The target is a PqqD family protein from an Acidobacteriota bacterium.

Target sequence: MKRKRNFLAMTPLRARDWNVGEDGRVRVLVPRYGSHRFGRWLAARVDRGPIRVRLDQTGSLVWKACDGTRNVAQIAEQVAPDLQAGSDEIHDRMSTYFRELEVSRFIRWQ

Starting nanobody, numbered sequentially along the chain: QVQLVESGGGLVQAEGSLRLSCLVSGDVLKLLDMGWYRQAPGKQREFVARIDGLGSTKYADSVRGRFTISKDNSKKTLYLQMGSLQPEDTAVYYCRLDLEDDYWGQGTQVTVSS

In silico complex, binder last:
Amino acid sequence: MKRKRNFLAMTPLRARDWNVGEDGRVRVLVPRYGSHRFGRWLAARVDRGPIRVRLDQTGSLVWKACDGTRNVAQIAEQVAPDLQAGSDEIHDRMSTYFRELEVSRFIRWQ
Amino acid sequence: QVQLVESGGGLVQAEGSLRLSCLVSGDVLKLLDMGWYRQAPGKQREFVARIDGLGSTKYADSVRGRFTISKDNSKKTLYLQMGSLQPEDTAVYYCRLDLEDDYWGQGTQVTVSS
């Protein structure tokens, strides 16, 4: 079975809140939690709001493209110039990256 | 709830090698830009190396060709392999997650003797 081709035809949709900073880079917002932190977030550090995961320029382009209208193959073509790598390497990197996005619940599949 | 723990620093002779490690706790390591910075006494903290979530790397000119950044997502660890060390590389080295909330480790001292 050609798993890369099946995966490449899947369409990702963002599943987290996010915003774009003045530098053009995406911040994905992740809720803070952790029981040991309540005893110590006390005051010192905790009320900064959600964790803001700042993506680099290429990651930001990938994230913006995850709008439910493009499959993984189309997203890879869109960002390929920024990665300066061969097609097979780009697809391998995308597979790894999207698995991490899915595991982290940053995206869901349509 | 992200924590960073650096290790691997120490005293080494010029032209020697060290491998720094940064253990990251938390669920987001795999997607983050991660990097190493260093600060020599009396100087500002400076960029050393960065690796992004897609695996691309960048190095400061002063370390290009001598240092290699890598990460192992299964071990939740960021590495810096430092070769051909010079006295000018003496500094406290910090692991950083590129988050809006500046997440830094405690630092590990690297001292290169002549």

None of these binders has been made or tested, and all structures and effects on binding are computed predictions.

How does S56H+D101R+Y103P alter the way the binder recognises the target? Predicted recognition worsens. The replacements lie in the binding loops CDR2 and CDR3, where they reverse a charge and add a rigid proline. Neither design docks reliably, so contacts cannot explain the loss. The starting design remains the parent sequence, the best so far, from which each mutant is made.

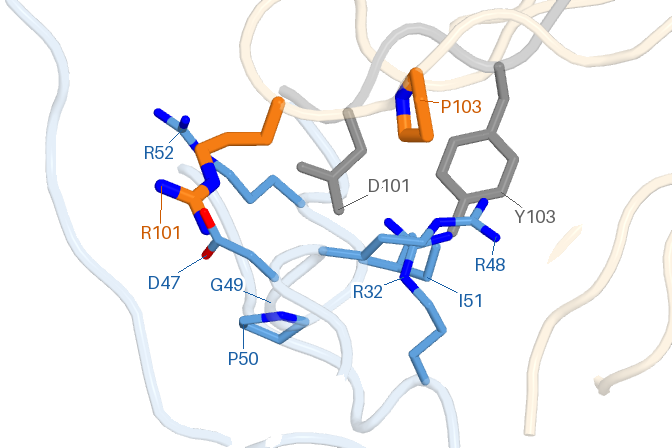
Binder replacements D101R+Y103P, with old side chains gray, new ones orange, and target residues including R32, I51 and R52 blue. Only one of the repeated predictions is pictured each time, with dashes for its possible hydrogen bonds; some don't hold up in repeat predictions, and the text doesn't count them.

Before D52H+E100W goes on an order sheet, is it expected to help or hurt binding? Predicted binding suffers. CDR2 and CDR3 each trade an acid for a bulkier ring, and the binder's placement stays uncertain.

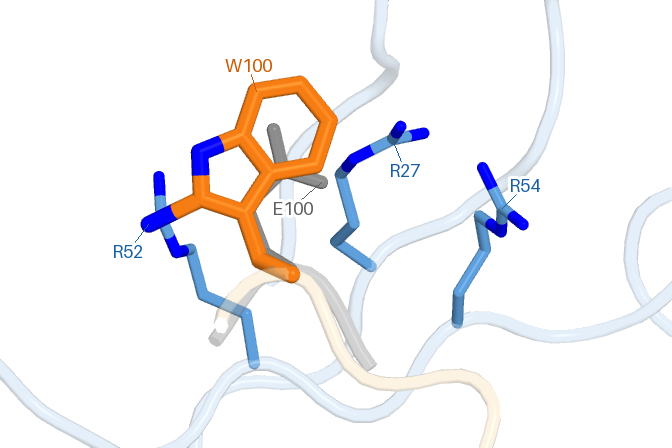
E100W with target residues R27, R52 and R54.

Up, down, or flat: where does L54F+R96K take predicted binding? Flat. CDR2 keeps a hydrophobic side chain and CDR3 a positive one. No dependable binding mode emerges, and the parent sequence stays.

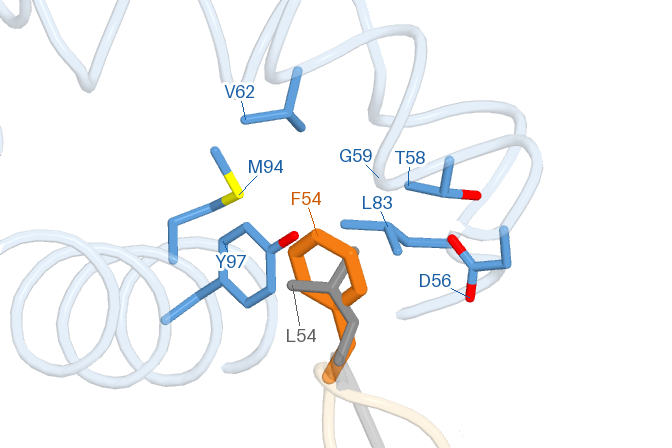
L54F with target residues including T58, L83, M94 and Y97.

What is the verdict on L31V+L54I? It is predicted to be neutral. These CDR1 and CDR2 leucines give way to similarly oily side chains that branch nearer the backbone. Docking remains unsettled, and neither replacement is kept.

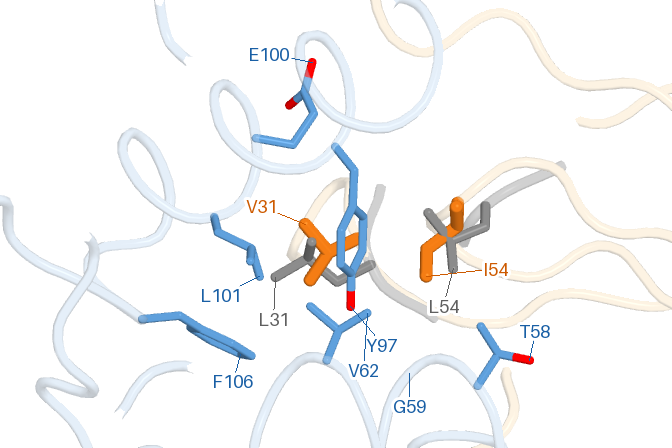
L31V+L54I with target residues including T58, Y97, L101 and F106.

What change in predicted affinity follows G53F+L54R+D98N? It falls. CDR2 loses a flexible glycine and gains bulk and positive charge, while CDR3 loses an acid. The modelled complex is too uncertain to show which matters.

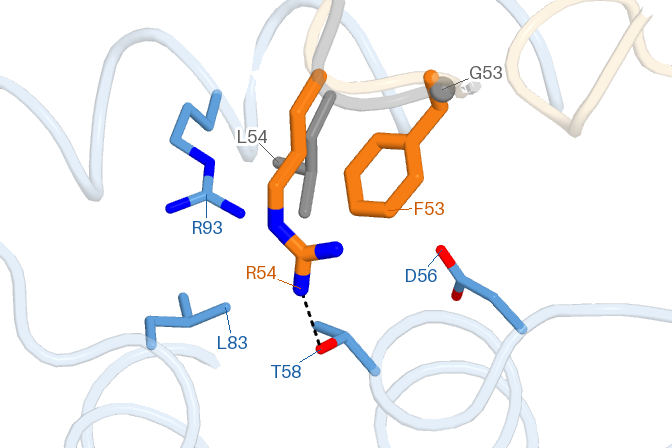
G53F+L54R with target D56, T58, L83 and R93, the old binder overlaid on the new pose.

How does L31V+D98Q+L99M affect recognition of the target? Predicted recognition is about the same. Shortening a CDR1 side chain while placing an amide and a methionine in CDR3 leaves the binder without a clear placement, and the parent sequence stands.

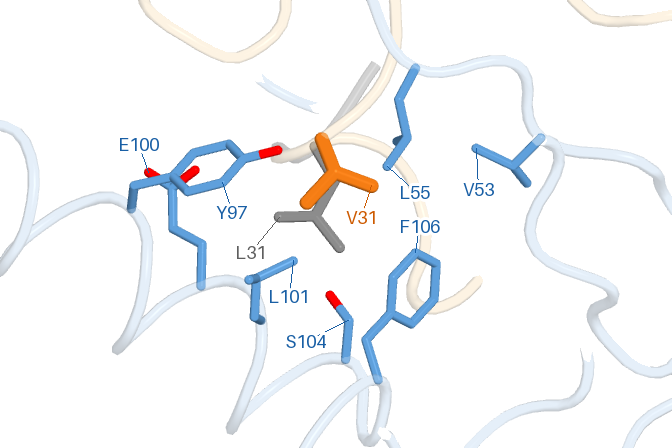
L31V with target residues including Y97, E100, L101 and F106.

Would V28T+L99E+E100I help or hurt binding? It is predicted to hurt. CDR1 becomes more polar, and neighbouring hydrophobic and acidic positions in CDR3 effectively swap character. There are no trustworthy contacts to supply a reason.

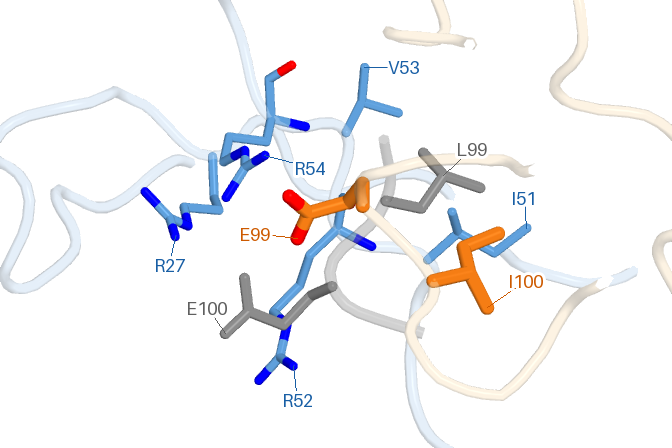
L99E+E100I with target R27 and I51 through R54.

Does L32F+L54I+E100Q send predicted binding up, down, or nowhere? Down. This mutant enlarges a CDR1 side chain, reshapes one in CDR2 and neutralises one in CDR3. With docking still doubtful, the cause stays open.

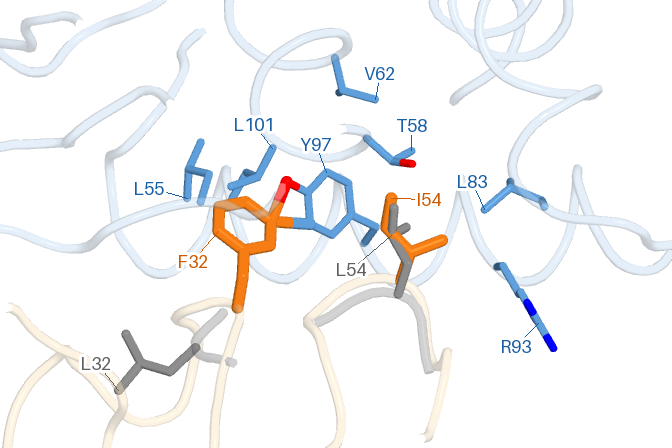
L32F+L54I with target residues including L55, T58, L83 and Y97.

And the verdict on D98I+L99T? It is predicted to be detrimental. An acid and a leucine in CDR3 become residues branched near the backbone, again without a reliable complex to interpret.

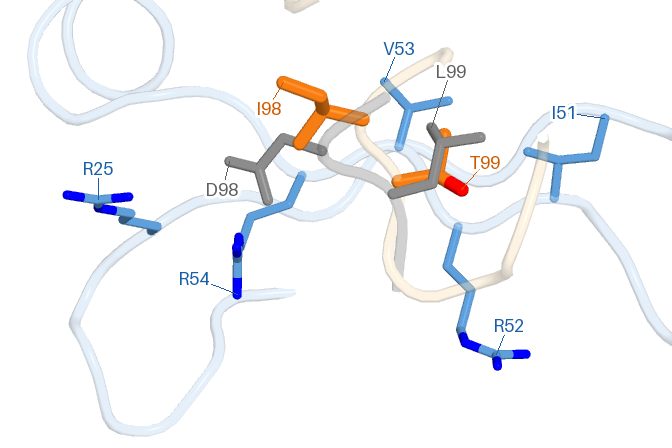
D98I+L99T with target R25 and I51 through R54.

What happens to predicted affinity with L32T+S56T+L99Y? It rises, and this mutant becomes the parent sequence. The binder now docks convincingly. Its T32 in CDR1 rests against target R54 and L55, T56 in CDR2 hydrogen bonds to R93 on a target helix, and Y99 in CDR3 lies against target strand residues I51 and V53. A broad tyrosine ring plausibly suits that hydrophobic surface, though the three replacements share the credit.

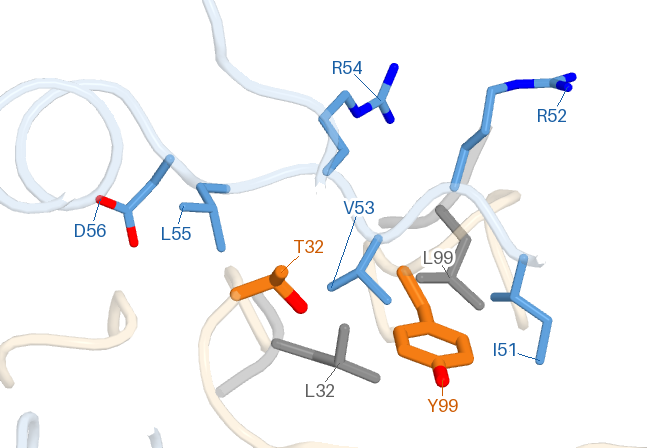
L32T+L99Y with target residues I51 through D56.

How does G55S+E100T change the way the binder recognises the target? Predicted recognition improves greatly, and both replacements are carried forward. In CDR2, G55 only grazes target R93, whereas serine sits against it, and the backbone of binder L54 gains a hydrogen bond to that arginine. In CDR3, E100 touches target I51 and forms a salt bridge with target R32. Threonine gives up the bridge but lies along target I51, R52 and V53, while binder Y99 leaves I51. A closer fit to helix and strand may outweigh the lost charge pair, though neither replacement is tried alone.

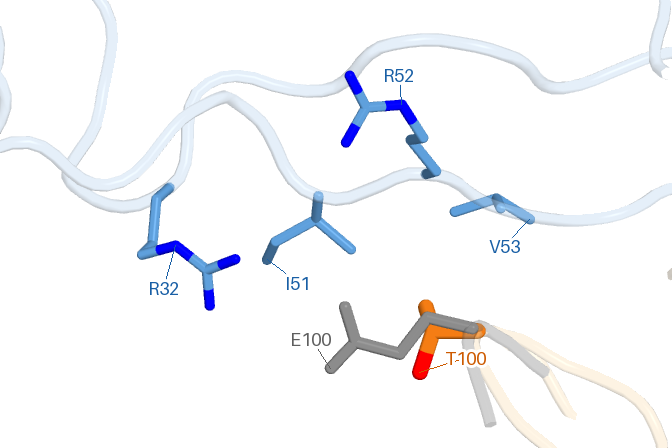
E100T with target R32, I51, R52 and V53.

Before ordering K30G+L54F, should we expect it to help or hurt? Predicted binding suffers badly. Binder L54 nestles among target T58, L83, M94 and Y97. Phenylalanine keeps these neighbours and also reaches target G59 and V62, so added contact need not mean a better design. The ring may crowd this pocket, a cost perhaps hidden earlier when the binder had no settled placement. However, glycine also removes the faint contact of CDR1 residue K30 with target Y97 and E100, so the blame is not isolated.

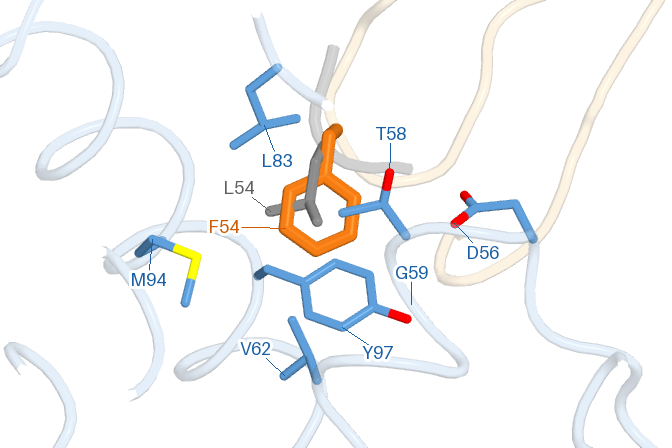
L54F with target residues including G59, V62, L83 and Y97.

Up, down, or flat: how does T56Y+T100Y move predicted binding? Sharply down. Binder position 56 exchanges its hydrogen bond to target R93 for ring contacts with target L83, A85, I90 and R93, and binder position 100 loses target V53. CDR2 also rearranges: D52 and the S55 backbone gain hydrogen bonds to target T58 and R93 respectively, but L54 leaves target L83 and S55 no longer packs against R93. The large rings may disturb a fit that small side chains allow.

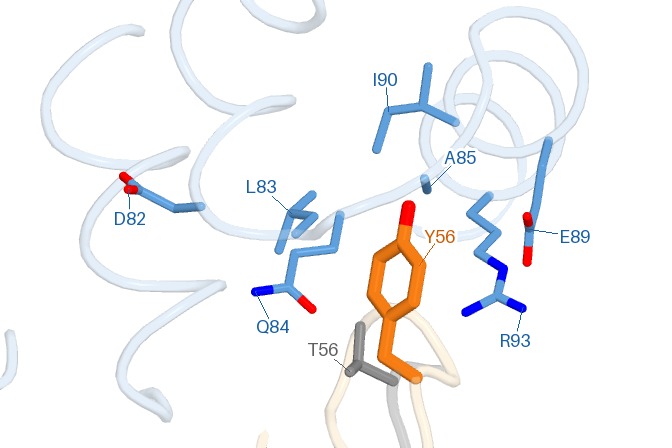
T56Y with target residues including L83, A85, I90 and R93.

What verdict does L54E+S55Y receive? It is predicted to be severely detrimental. The parent sequence holds L54 in the target's pocket and S55 against target R93, but this mutant no longer docks reliably. Burying a charge among hydrophobic residues is a likely cost, and the bulky tyrosine may add to it.

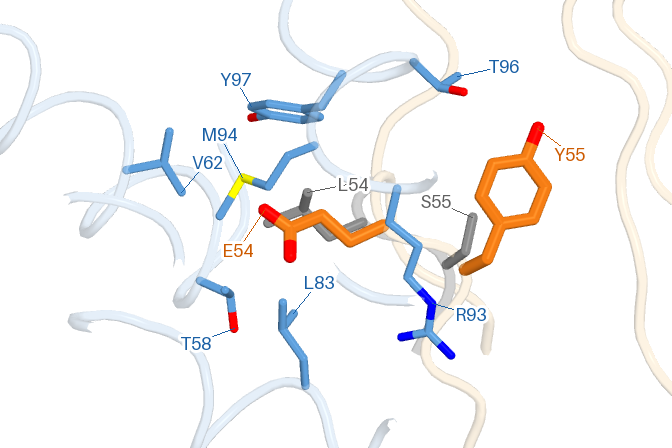
L54E+S55Y overlaid on the earlier design's pose, with target residues including L83, R93, M94 and Y97.

How does predicted affinity respond to K30G+T57K+D101E? It rises, and all three replacements join the parent sequence. The contacts do not explain the gain. Binder G30 merely brushes target E100, much as lysine does, and position 57 in CDR2 has no lasting contact before or after. In CDR3, position 101 trades a backbone hydrogen bond to target R54 for a light touch. Since K30G is tolerated here, L54F looks the likelier culprit in their earlier pairing.

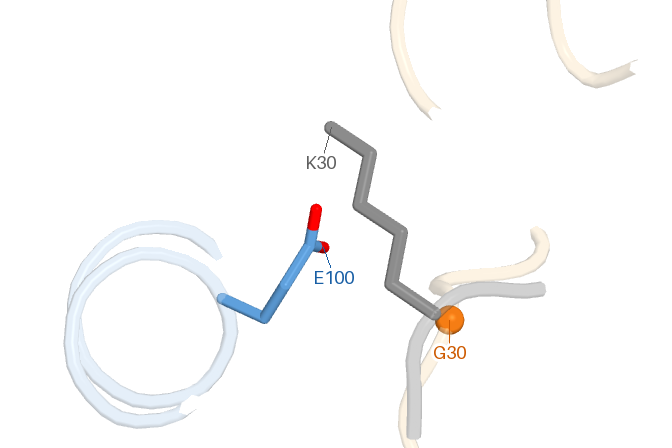
K30G with target E100.

What does L54M+D98G+Y99L do to recognition? Predicted recognition worsens greatly. Binder D98 forms salt bridges with target R25 and R54, which glycine cannot make. Leucine at binder position 99 still meets target V53 but loses the backbone-to-backbone hydrogen bond with target R54. Binder M54 gains a backbone hydrogen bond to target D56 while losing target M94. A new salt bridge from binder D33 to target R25 does not rescue the mutant, which probably suffers from a looser hold on the strand, the pocket or both.

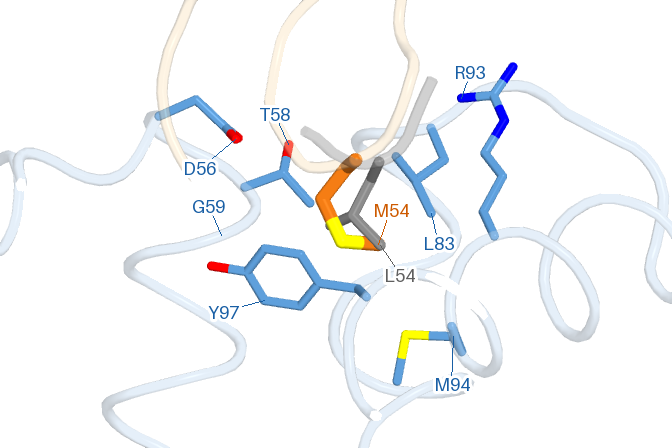
L54M with target residues including D56, T58, L83 and Y97.

Is T32A+D52N+L54I expected to help or hurt binding? It hurts, according to the prediction. Asparagine at binder position 52 turns a close approach of like charges into a hydrogen bond with target D56, which looks favourable. Yet binder A32 loses threonine's faint contacts with target R54, L55 and D56, and binder I54 leaves target M94 for packing and a backbone hydrogen bond at target R93. Isoleucine may fill the pocket less well now that docking is settled, but D52N cannot be judged separately.

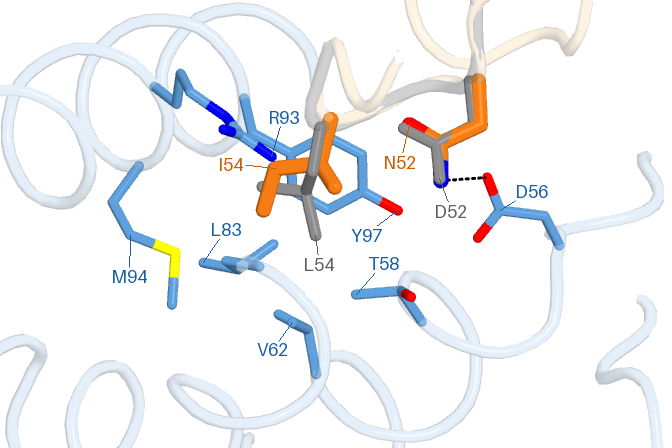
D52N+L54I with target residues including D56, R93, M94 and Y97.

Up, down, or flat: what is the binding prediction for V28F+T32L? Up, and both replacements are kept. In CDR1, V28 has no consistent partner, whereas phenylalanine reaches target V30, V53, S104 and F106. Binder position 32 returns to its original leucine and still only skims the target. Binder L29 loses contact with target S104 and binder T100 with target V53, while binder R96 no longer sits near the like charge of target R54. Covering a largely hydrophobic patch with a ring is a plausible source of the gain, although the replacements are not separated.

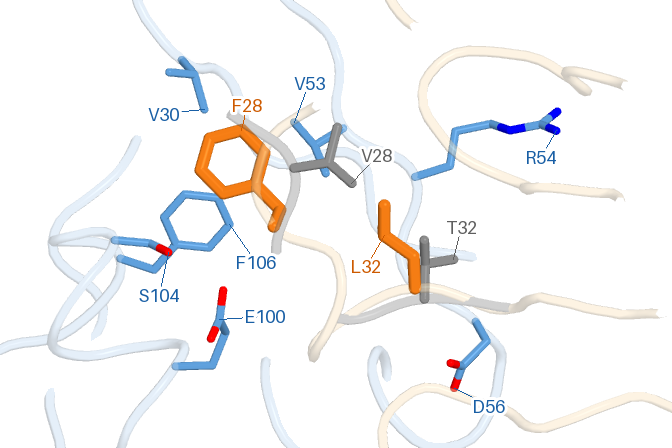
V28F+T32L with target residues including V30, V53, S104 and F106.

The best design overall carries V28F+K30G+G55S+S56T+T57K+L99Y+E100T+D101E. It has a confidently modelled interface and is predicted to bind far better than the start.

Final sequence: QVQLVESGGGLVQAEGSLRLSCLVSGDFLGLLDMGWYRQAPGKQREFVARIDGLSTKKYADSVRGRFTISKDNSKKTLYLQMGSLQPEDTAVYYCRLDYTEDYWGQGTQVTVSS

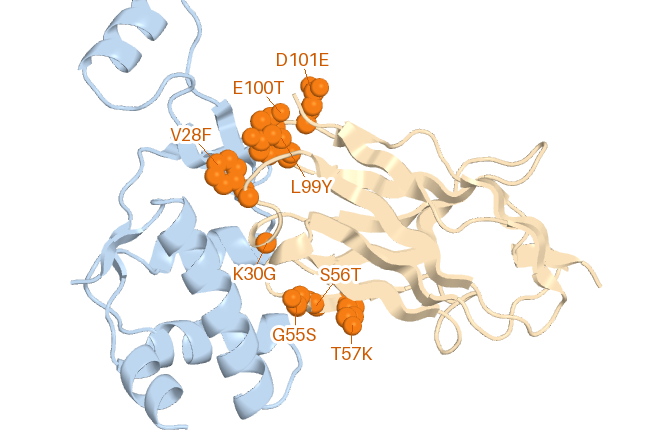
The final complex, with the target pale blue, the binder pale orange and side chains that differ from the start as orange spheres.

Against this target, the predictions favour a binder that engages with all three loops. In CDR1 they favour hydrophobic cover: an aromatic ring at position 28 against target V30, V53 and F106, and an aliphatic residue such as L31 against target Y97, L101 and F106. In CDR2 they favour leucine at 54 in the pocket formed by target T58, L83, M94 and Y97. Small residues flank it, with the G53 backbone bonding to target D56 and the polar S55 and T56 meeting target R93.

In CDR3, the favoured arrangement runs along the target strand from I51 to R54. Binder Y99 supplies packing and a backbone hydrogen bond, with a compact threonine beside it at 100. Acids complement the nearby arginines, binder D98 pairing with target R25 and R54, and binder D102 with target R54.

The predictions disfavour charging, enlarging or reshaping binder L54 once it is seated, placing large rings at binder positions 55, 56 and 100, and giving up D98 and Y99 together. Each of these cautions comes from mutants with several replacements, so it is firmer for the combinations tried than for any single residue.